Designing a minibinder against a glucose PTS EIIA domain

The target is the PTS EIIA type-1 domain of the glucose-specific PTS component EIICBA from Geobacillus stearothermophilus.

Target sequence: DQVFSQKMMGDGFAVMPTDGTVVSPVDGKIINVFPTKHAIGIQSAGGHEILIHVGIDTVKLNGQGFEALVKEGDEVKKGQPILRVDLDYVKQNAPSIVTPVIFTN

Starting binder sequence: SGTIVTKNPKEALSLVLGSLERYPEKYEEVMLKMLIRAAKKNGPPTREIAKKLEKILEEVRRARQ

This is the structural model for those sequences.
Amino acid sequence: DQVFSQKMMGDGFAVMPTDGTVVSPVDGKIINVFPTKHAIGIQSAGGHEILIHVGIDTVKLNGQGFEALVKEGDEVKKGQPILRVDLDYVKQNAPSIVTPVIFTN
Amino acid sequence: SGTIVTKNPKEALSLVLGSLERYPEKYEEVMLKMLIRAAKKNGPPTREIAKKLEKILEEVRRARQ
């Protein structure tokens, strides 16, 4: 896998996940775990905010198919698992597993 | 891990905006504010997305009064 800096990736990109384990792209702190667990906000050690939004319309699944491995306030390291996703379930119940990653500041 | 679908911030933001437009009541204000900041930071290409997100935020606030 290529390592992308925030400057190289611009202020956002999207991936098609091949594996249901979502990891933190940075060293930082969890600032938000959405109640439906399909989205997580991370503040990097450098002060940038990153939003990971798993799938399209996956908010409607109300947490089914998602397991948060972290909570708000947790410190995380780059590569640390933060969310476990049942990709088969999400593929069957939502339009897409495509996952936007947005740099918000 | 995964494969890159797009490196274009406007495309990435548009994907999230679509879900927000379809399910606005399911999103917290904090996420809407984060996305508005992202859209405004990206400049002219995402200005229309920022306007749409601001309108959704106003509607969500109004509905929760």

All structures and binding outcomes here are computed predictions, not measurements.

The first design puts tyrosine in place of the binder's Ser19 and tryptophan in place of Tyr23. Ser19, in the first helix, hydrogen-bonds to target Asp57, while Tyr23, in the following loop, rests against target Asp57, Val59 and Lys60. Predicted binding after these changes deteriorates sharply, and the starting binder remains the incumbent, the best design so far. No reliable bound arrangement emerges. The larger rings may crowd this patch, though neither can be blamed individually.

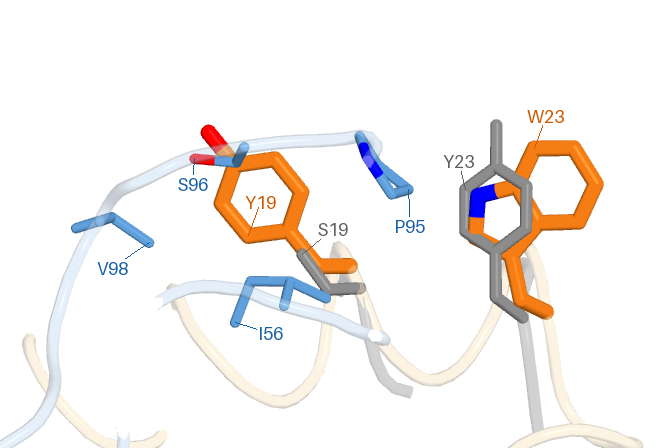
Tyrosine in place of Ser19 and tryptophan in place of Tyr23, with the old binder laid onto the new pose, old side chains gray, new ones orange, and target Ile56, Pro95, Ser96 and Val98 blue. Here and below, any dashes link polar atoms that lie close in one sampled model; a bond that most other predictions lack is treated as absent in the text.

The next design has alanine in place of Gly2, a strand residue that only grazes target Met16, Pro17 and Thr18. Where this change is made, predicted affinity climbs, and the design becomes the incumbent. Ala2 packs against target Val15, and the backbone of binder Ser1 gains a hydrogen bond to target Asp19. The added methyl group probably fills a small gap, and it may also steady the strand.

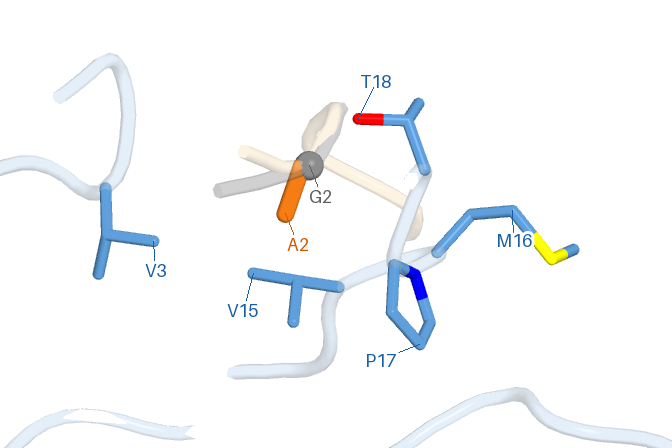
Alanine in place of Gly2, with target Val3, Val15, Met16, Pro17 and Thr18.

Asparagine now goes in place of Lys7, phenylalanine in place of Tyr23 and glutamate in place of Met31. On the target, the loop residue Lys7 touches Met9, Tyr23 covers the Asp57 patch, and Met31, from the second helix, meets Phe34, Leu51 and His53. When these changes are introduced, the modelled complex is about as tight as before, so the incumbent stays. Phe23 keeps the tyrosine's partners, Asn7 makes little contact, and Glu31 retains only target Phe34. The individual effects may be small, or they may cancel.

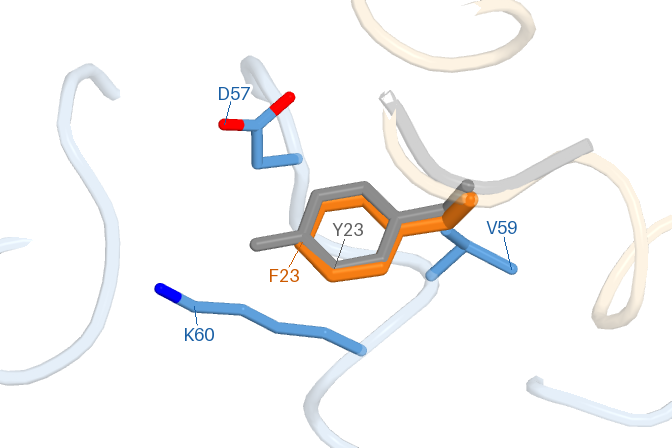
Phenylalanine in place of Tyr23, with target Asp57, Val59 and Lys60.

Another design places glycine in place of Thr6 and leucine in place of Val30. Thr6, in the strand, pairs backbones with target Ala14 and packs against it, while Val30, in the second helix, touches target Phe34. Computed binding deteriorates, and both changes are dropped. Gly6 keeps the backbone bond but loses the packing, and Leu30 reaches target Asn32 as well as Phe34. A more flexible strand is a plausible cause, although the leucine may contribute.

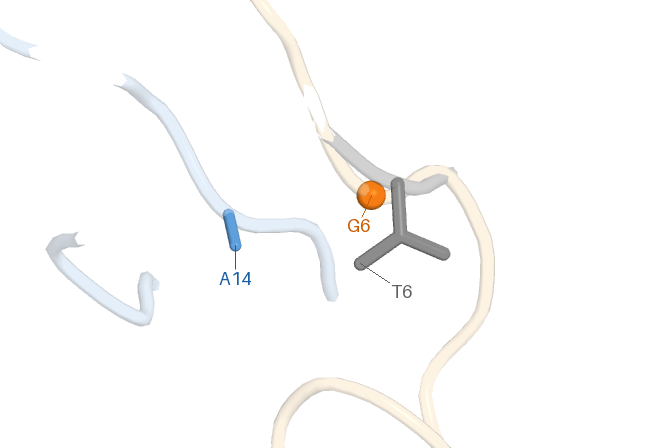
Glycine in place of Thr6, with target Ala14.

Next come leucine in place of Ile4, isoleucine in place of Pro9 and proline in place of Lys26. The strand's Ile4 lies against target Phe4 and Met9, and the first helix's Pro9 against target Asp11. Lys26, in a loop, touches target Val59 and Lys60 and hydrogen-bonds to Asn62. Predicted affinity is preserved, and the incumbent stands. Leu4 meets target Met9 and Phe13, and Ile9 adds target Gly12 and Ile102. Pro26 holds no lasting contact, however, and binder Tyr27 loses its hydrogen bond to target His53, so gains may offset losses.

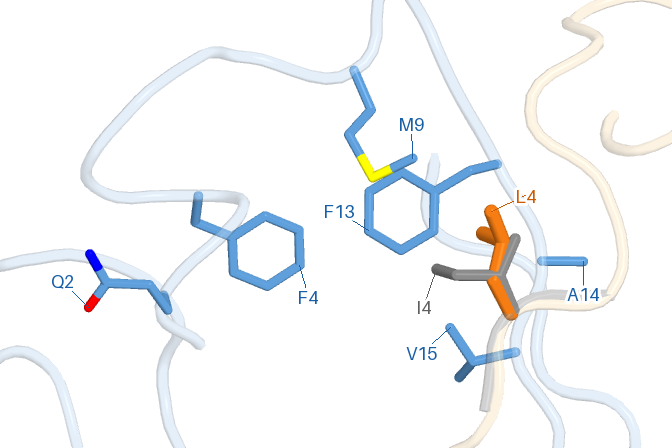
Leucine in place of Ile4, with target residues including Phe4, Met9 and Phe13.

The following design has valine in place of Ile4, phenylalanine in place of Tyr23 and aspartate in place of Glu28. Ile4 touches target Phe4 and Met9, Tyr23 the Asp57 patch, and the loop residue Glu28 target Pro35. With these changes, the complex is predicted to be essentially no different in strength, and none is kept. Val4 scarcely reaches the target, Phe23 holds the same patch, and Asp28 shifts to target Phe34. The packing of Ile4 therefore seems dispensable in this combination.

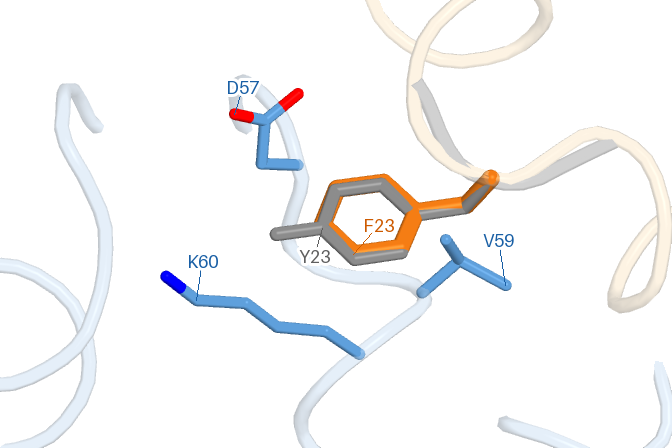
Phenylalanine in place of Tyr23, beside target Asp57, Val59 and Lys60.

Leucine then goes in place of Thr6, glutamate in place of Tyr23 and isoleucine in place of Val30. The old residues touch the target at Ala14, the Asp57 patch and Phe34, respectively. Modelled binding deteriorates greatly, leaving the incumbent in place. Leu6 adds target Phe13, and Ile30 trades target Phe34 for Asn32. Glu23 forms a salt bridge with target Lys60 but leaves Asp57. A carboxylate may be a poor substitute for a ring beside that acidic residue, though the other changes could matter as much.

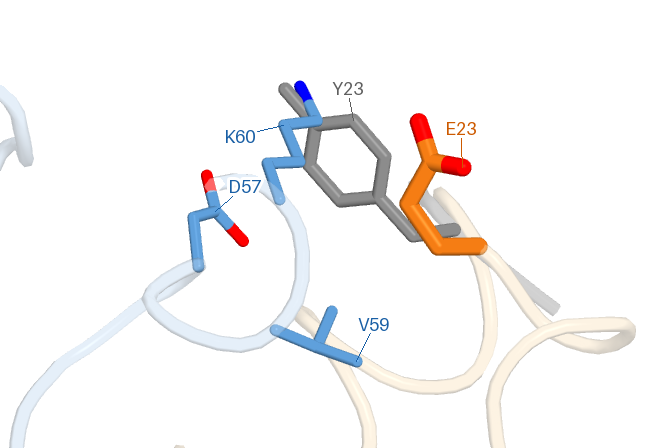
Glutamate in place of Tyr23, with target Asp57, Val59 and Lys60.

At the binder's amino terminus, asparagine goes in place of Ser1, whose backbone hydrogen-bonds to target Thr18 and Asp19. Where this change is made, expected affinity slips, so serine stays. Asn1 makes the same backbone bonds, while binder Ile4 loses touch with target Met9. The contacts offer no clear explanation.

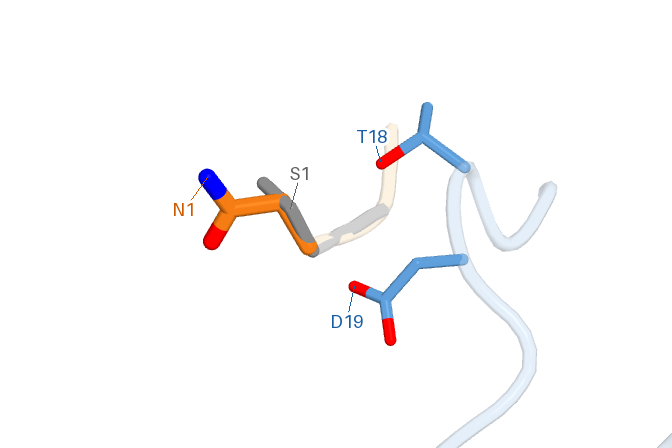
Asparagine in place of Ser1, with target Thr18 and Asp19.

The next design combines asparagine in place of Lys7, glutamate in place of Met31 and lysine in place of Pro45. Lys7 touches target Met9, Met31 meets target Phe34, Leu51 and His53, and the loop residue Pro45 has no stable partner on the target. When these changes are introduced, the predicted complex is tighter, and all three pass into the new incumbent. Glu31 packs against target Phe34 and Leu51 and hydrogen-bonds to His38, which binder Tyr27 now also touches. Asn7 only brushes the target, and Lys45 makes no lasting contact. The histidine bond may help, but Asn7 and Glu31 gave neither that bond nor a gain alongside Phe23, so context appears to matter.

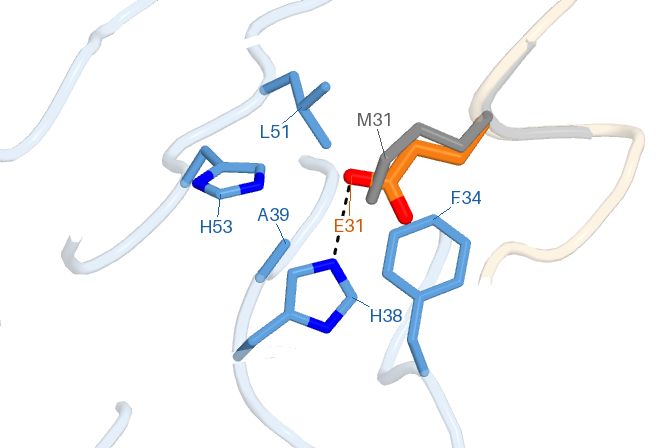
Glutamate in place of Met31, with target Phe34, His38, Ala39, Leu51 and His53.

Isoleucine now goes in place of Val5, phenylalanine in place of Thr6 and methionine in place of the binder's Ile56. Both strand residues pair with the backbone of target Ala14, and Val5 packs among target Ala14, Val15, Met16 and Val98. Ile56, in the third helix, has no persistent contact with the target. Predicted binding deteriorates steeply, and the design is set aside. The backbone bonds survive and Met56 stays uninvolved, but Ile5 loses target Val15 and Met16, and Phe6 gains no partner. The strand may have too little room for larger side chains.

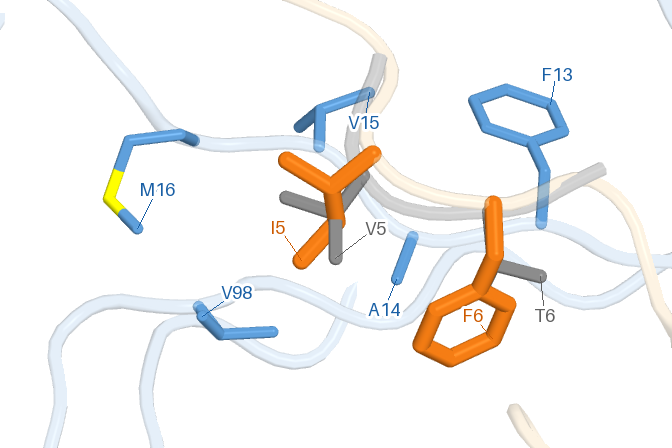
Isoleucine in place of Val5 and phenylalanine in place of Thr6, with target Phe13, Ala14, Val15, Met16 and Val98.

Another design has tyrosine in place of Glu31, which touches target Phe34 and Leu51 and bonds to His38. Computed affinity falls a long way, and the incumbent is unchanged. Tyr31 lies against target Asn32, Phe34 and Pro35, giving up Leu51 and His38, while binder Glu28 and Val30 lose target Phe34. The ring probably cannot fit where glutamate sits and disturbs its neighbours.

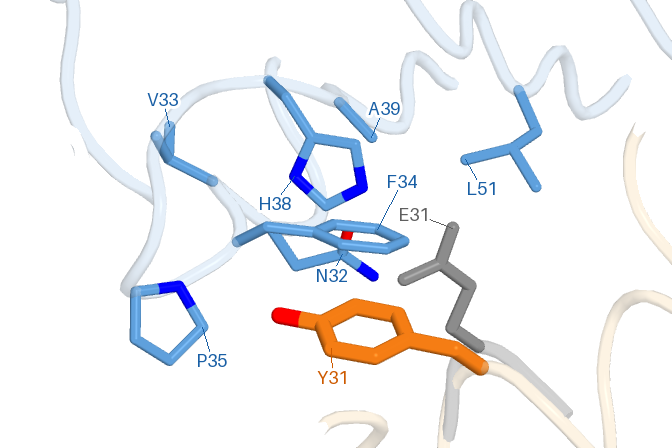
Tyrosine in place of Glu31, with target residues including Asn32, Phe34, Pro35, His38 and Leu51.

Methionine in place of Glu31 restores the starting residue at that same site beside target His38. When it is introduced, the modelled complex is weaker, so glutamate stays. Met31 still packs against target Phe34 and Leu51, but the hydrogen bond to His38 is gone, as is binder Tyr27's contact with that histidine. Because this change is made alone, it suggests that glutamate's polar interaction adds something beyond packing.

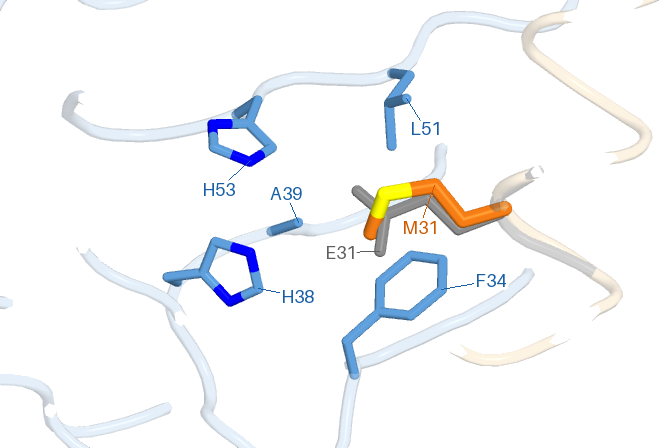
Methionine in place of Glu31, with target Phe34, His38, Ala39, Leu51 and His53.

Isoleucine next goes in place of Pro9, which touches target Asp11, and phenylalanine in place of Tyr23, which covers target Asp57, Val59 and Lys60. Predicted binding after these changes improves slightly, and both join the incumbent. Ile9 keeps target Asp11 and adds Ile102, while Phe23 retains the tyrosine's contacts. The extra hydrophobic packing may explain the small gain, but neither change is tested alone.

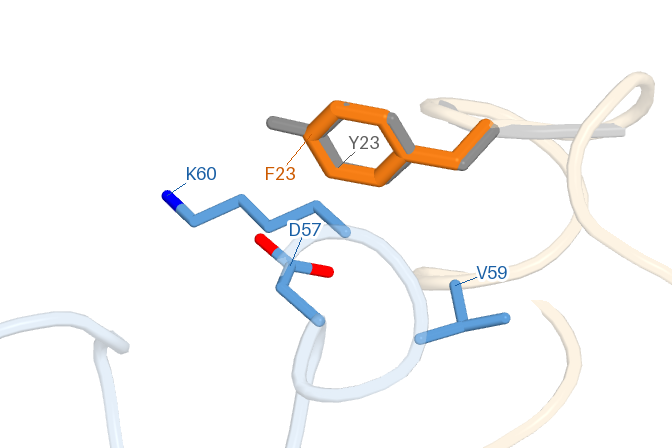
Phenylalanine in place of Tyr23, shown with target Asp57, Val59 and Lys60.

Aspartate then goes in place of Asn8, a loop residue that just skims target Gly12. Where this change is made, expected affinity is preserved, and the incumbent is retained. Asp8 is equally peripheral, which probably explains why its charge matters little, despite new contacts nearby such as binder Asn7 with target Met9.

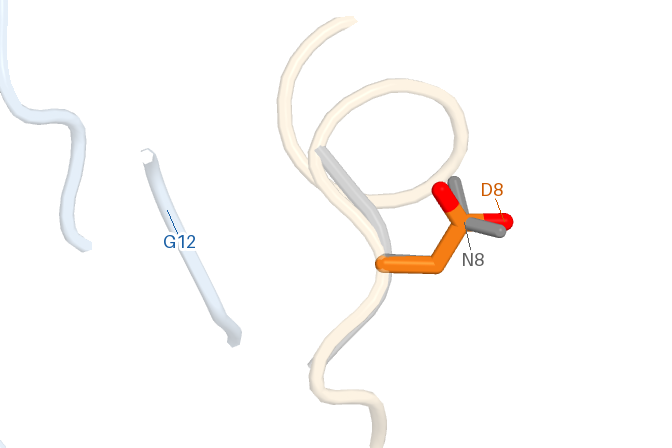
Aspartate in place of Asn8, with target Gly12.

The best design overall carries Ala2, Asn7, Ile9, Phe23, Glu31 and Lys45. It is predicted to bind far better than the starting binder, with a confidently modelled interface.

Final binder sequence: SATIVTNNIKEALSLVLGSLERFPEKYEEVELKMLIRAAKKNGPKTREIAKKLEKILEEVRRARQ

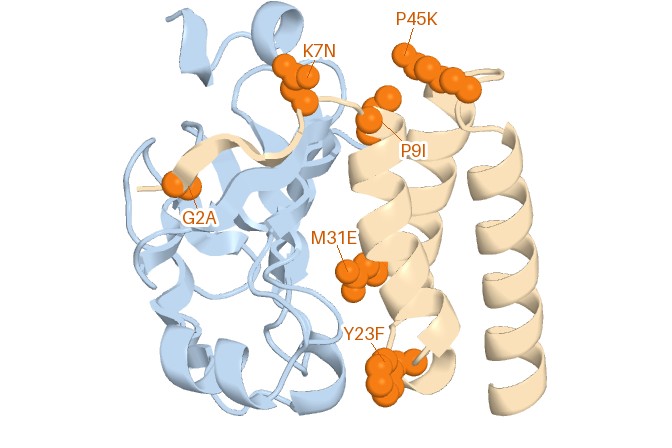
The whole final complex, with the target pale blue, the binder pale orange and side chains that differ from the start as orange spheres.

The predictions favor a binder whose Ser1, Thr3, Val5 and Thr6 pair with the target's backbone at Thr18, Met16 and Ala14, with alanine at position 2 against target Val15. Hydrophobic side chains at binder positions 9, 12, 13, 15 and 16 cover target Phe13, Ile56, Pro100 and Ile102. Around target Asp57, the favored designs keep a small hydrogen-bonding Ser19, a salt bridge from Arg22 and either tyrosine or phenylalanine at 23. At position 31, glutamate bonded to target His38 is preferred to methionine and strongly preferred to tyrosine. Binder Arg37 and Lys41 form salt bridges with target Glu49 and Asp11, though neither is varied here.

The predictions argue directly against asparagine at position 1 and tyrosine at 31. With less certainty, because these changes come in combinations, they also discourage bulkier residues at 19 and 23, an acid at 23, replacing Val30, enlarging Val5, and either glycine or a large hydrophobic side chain at 6.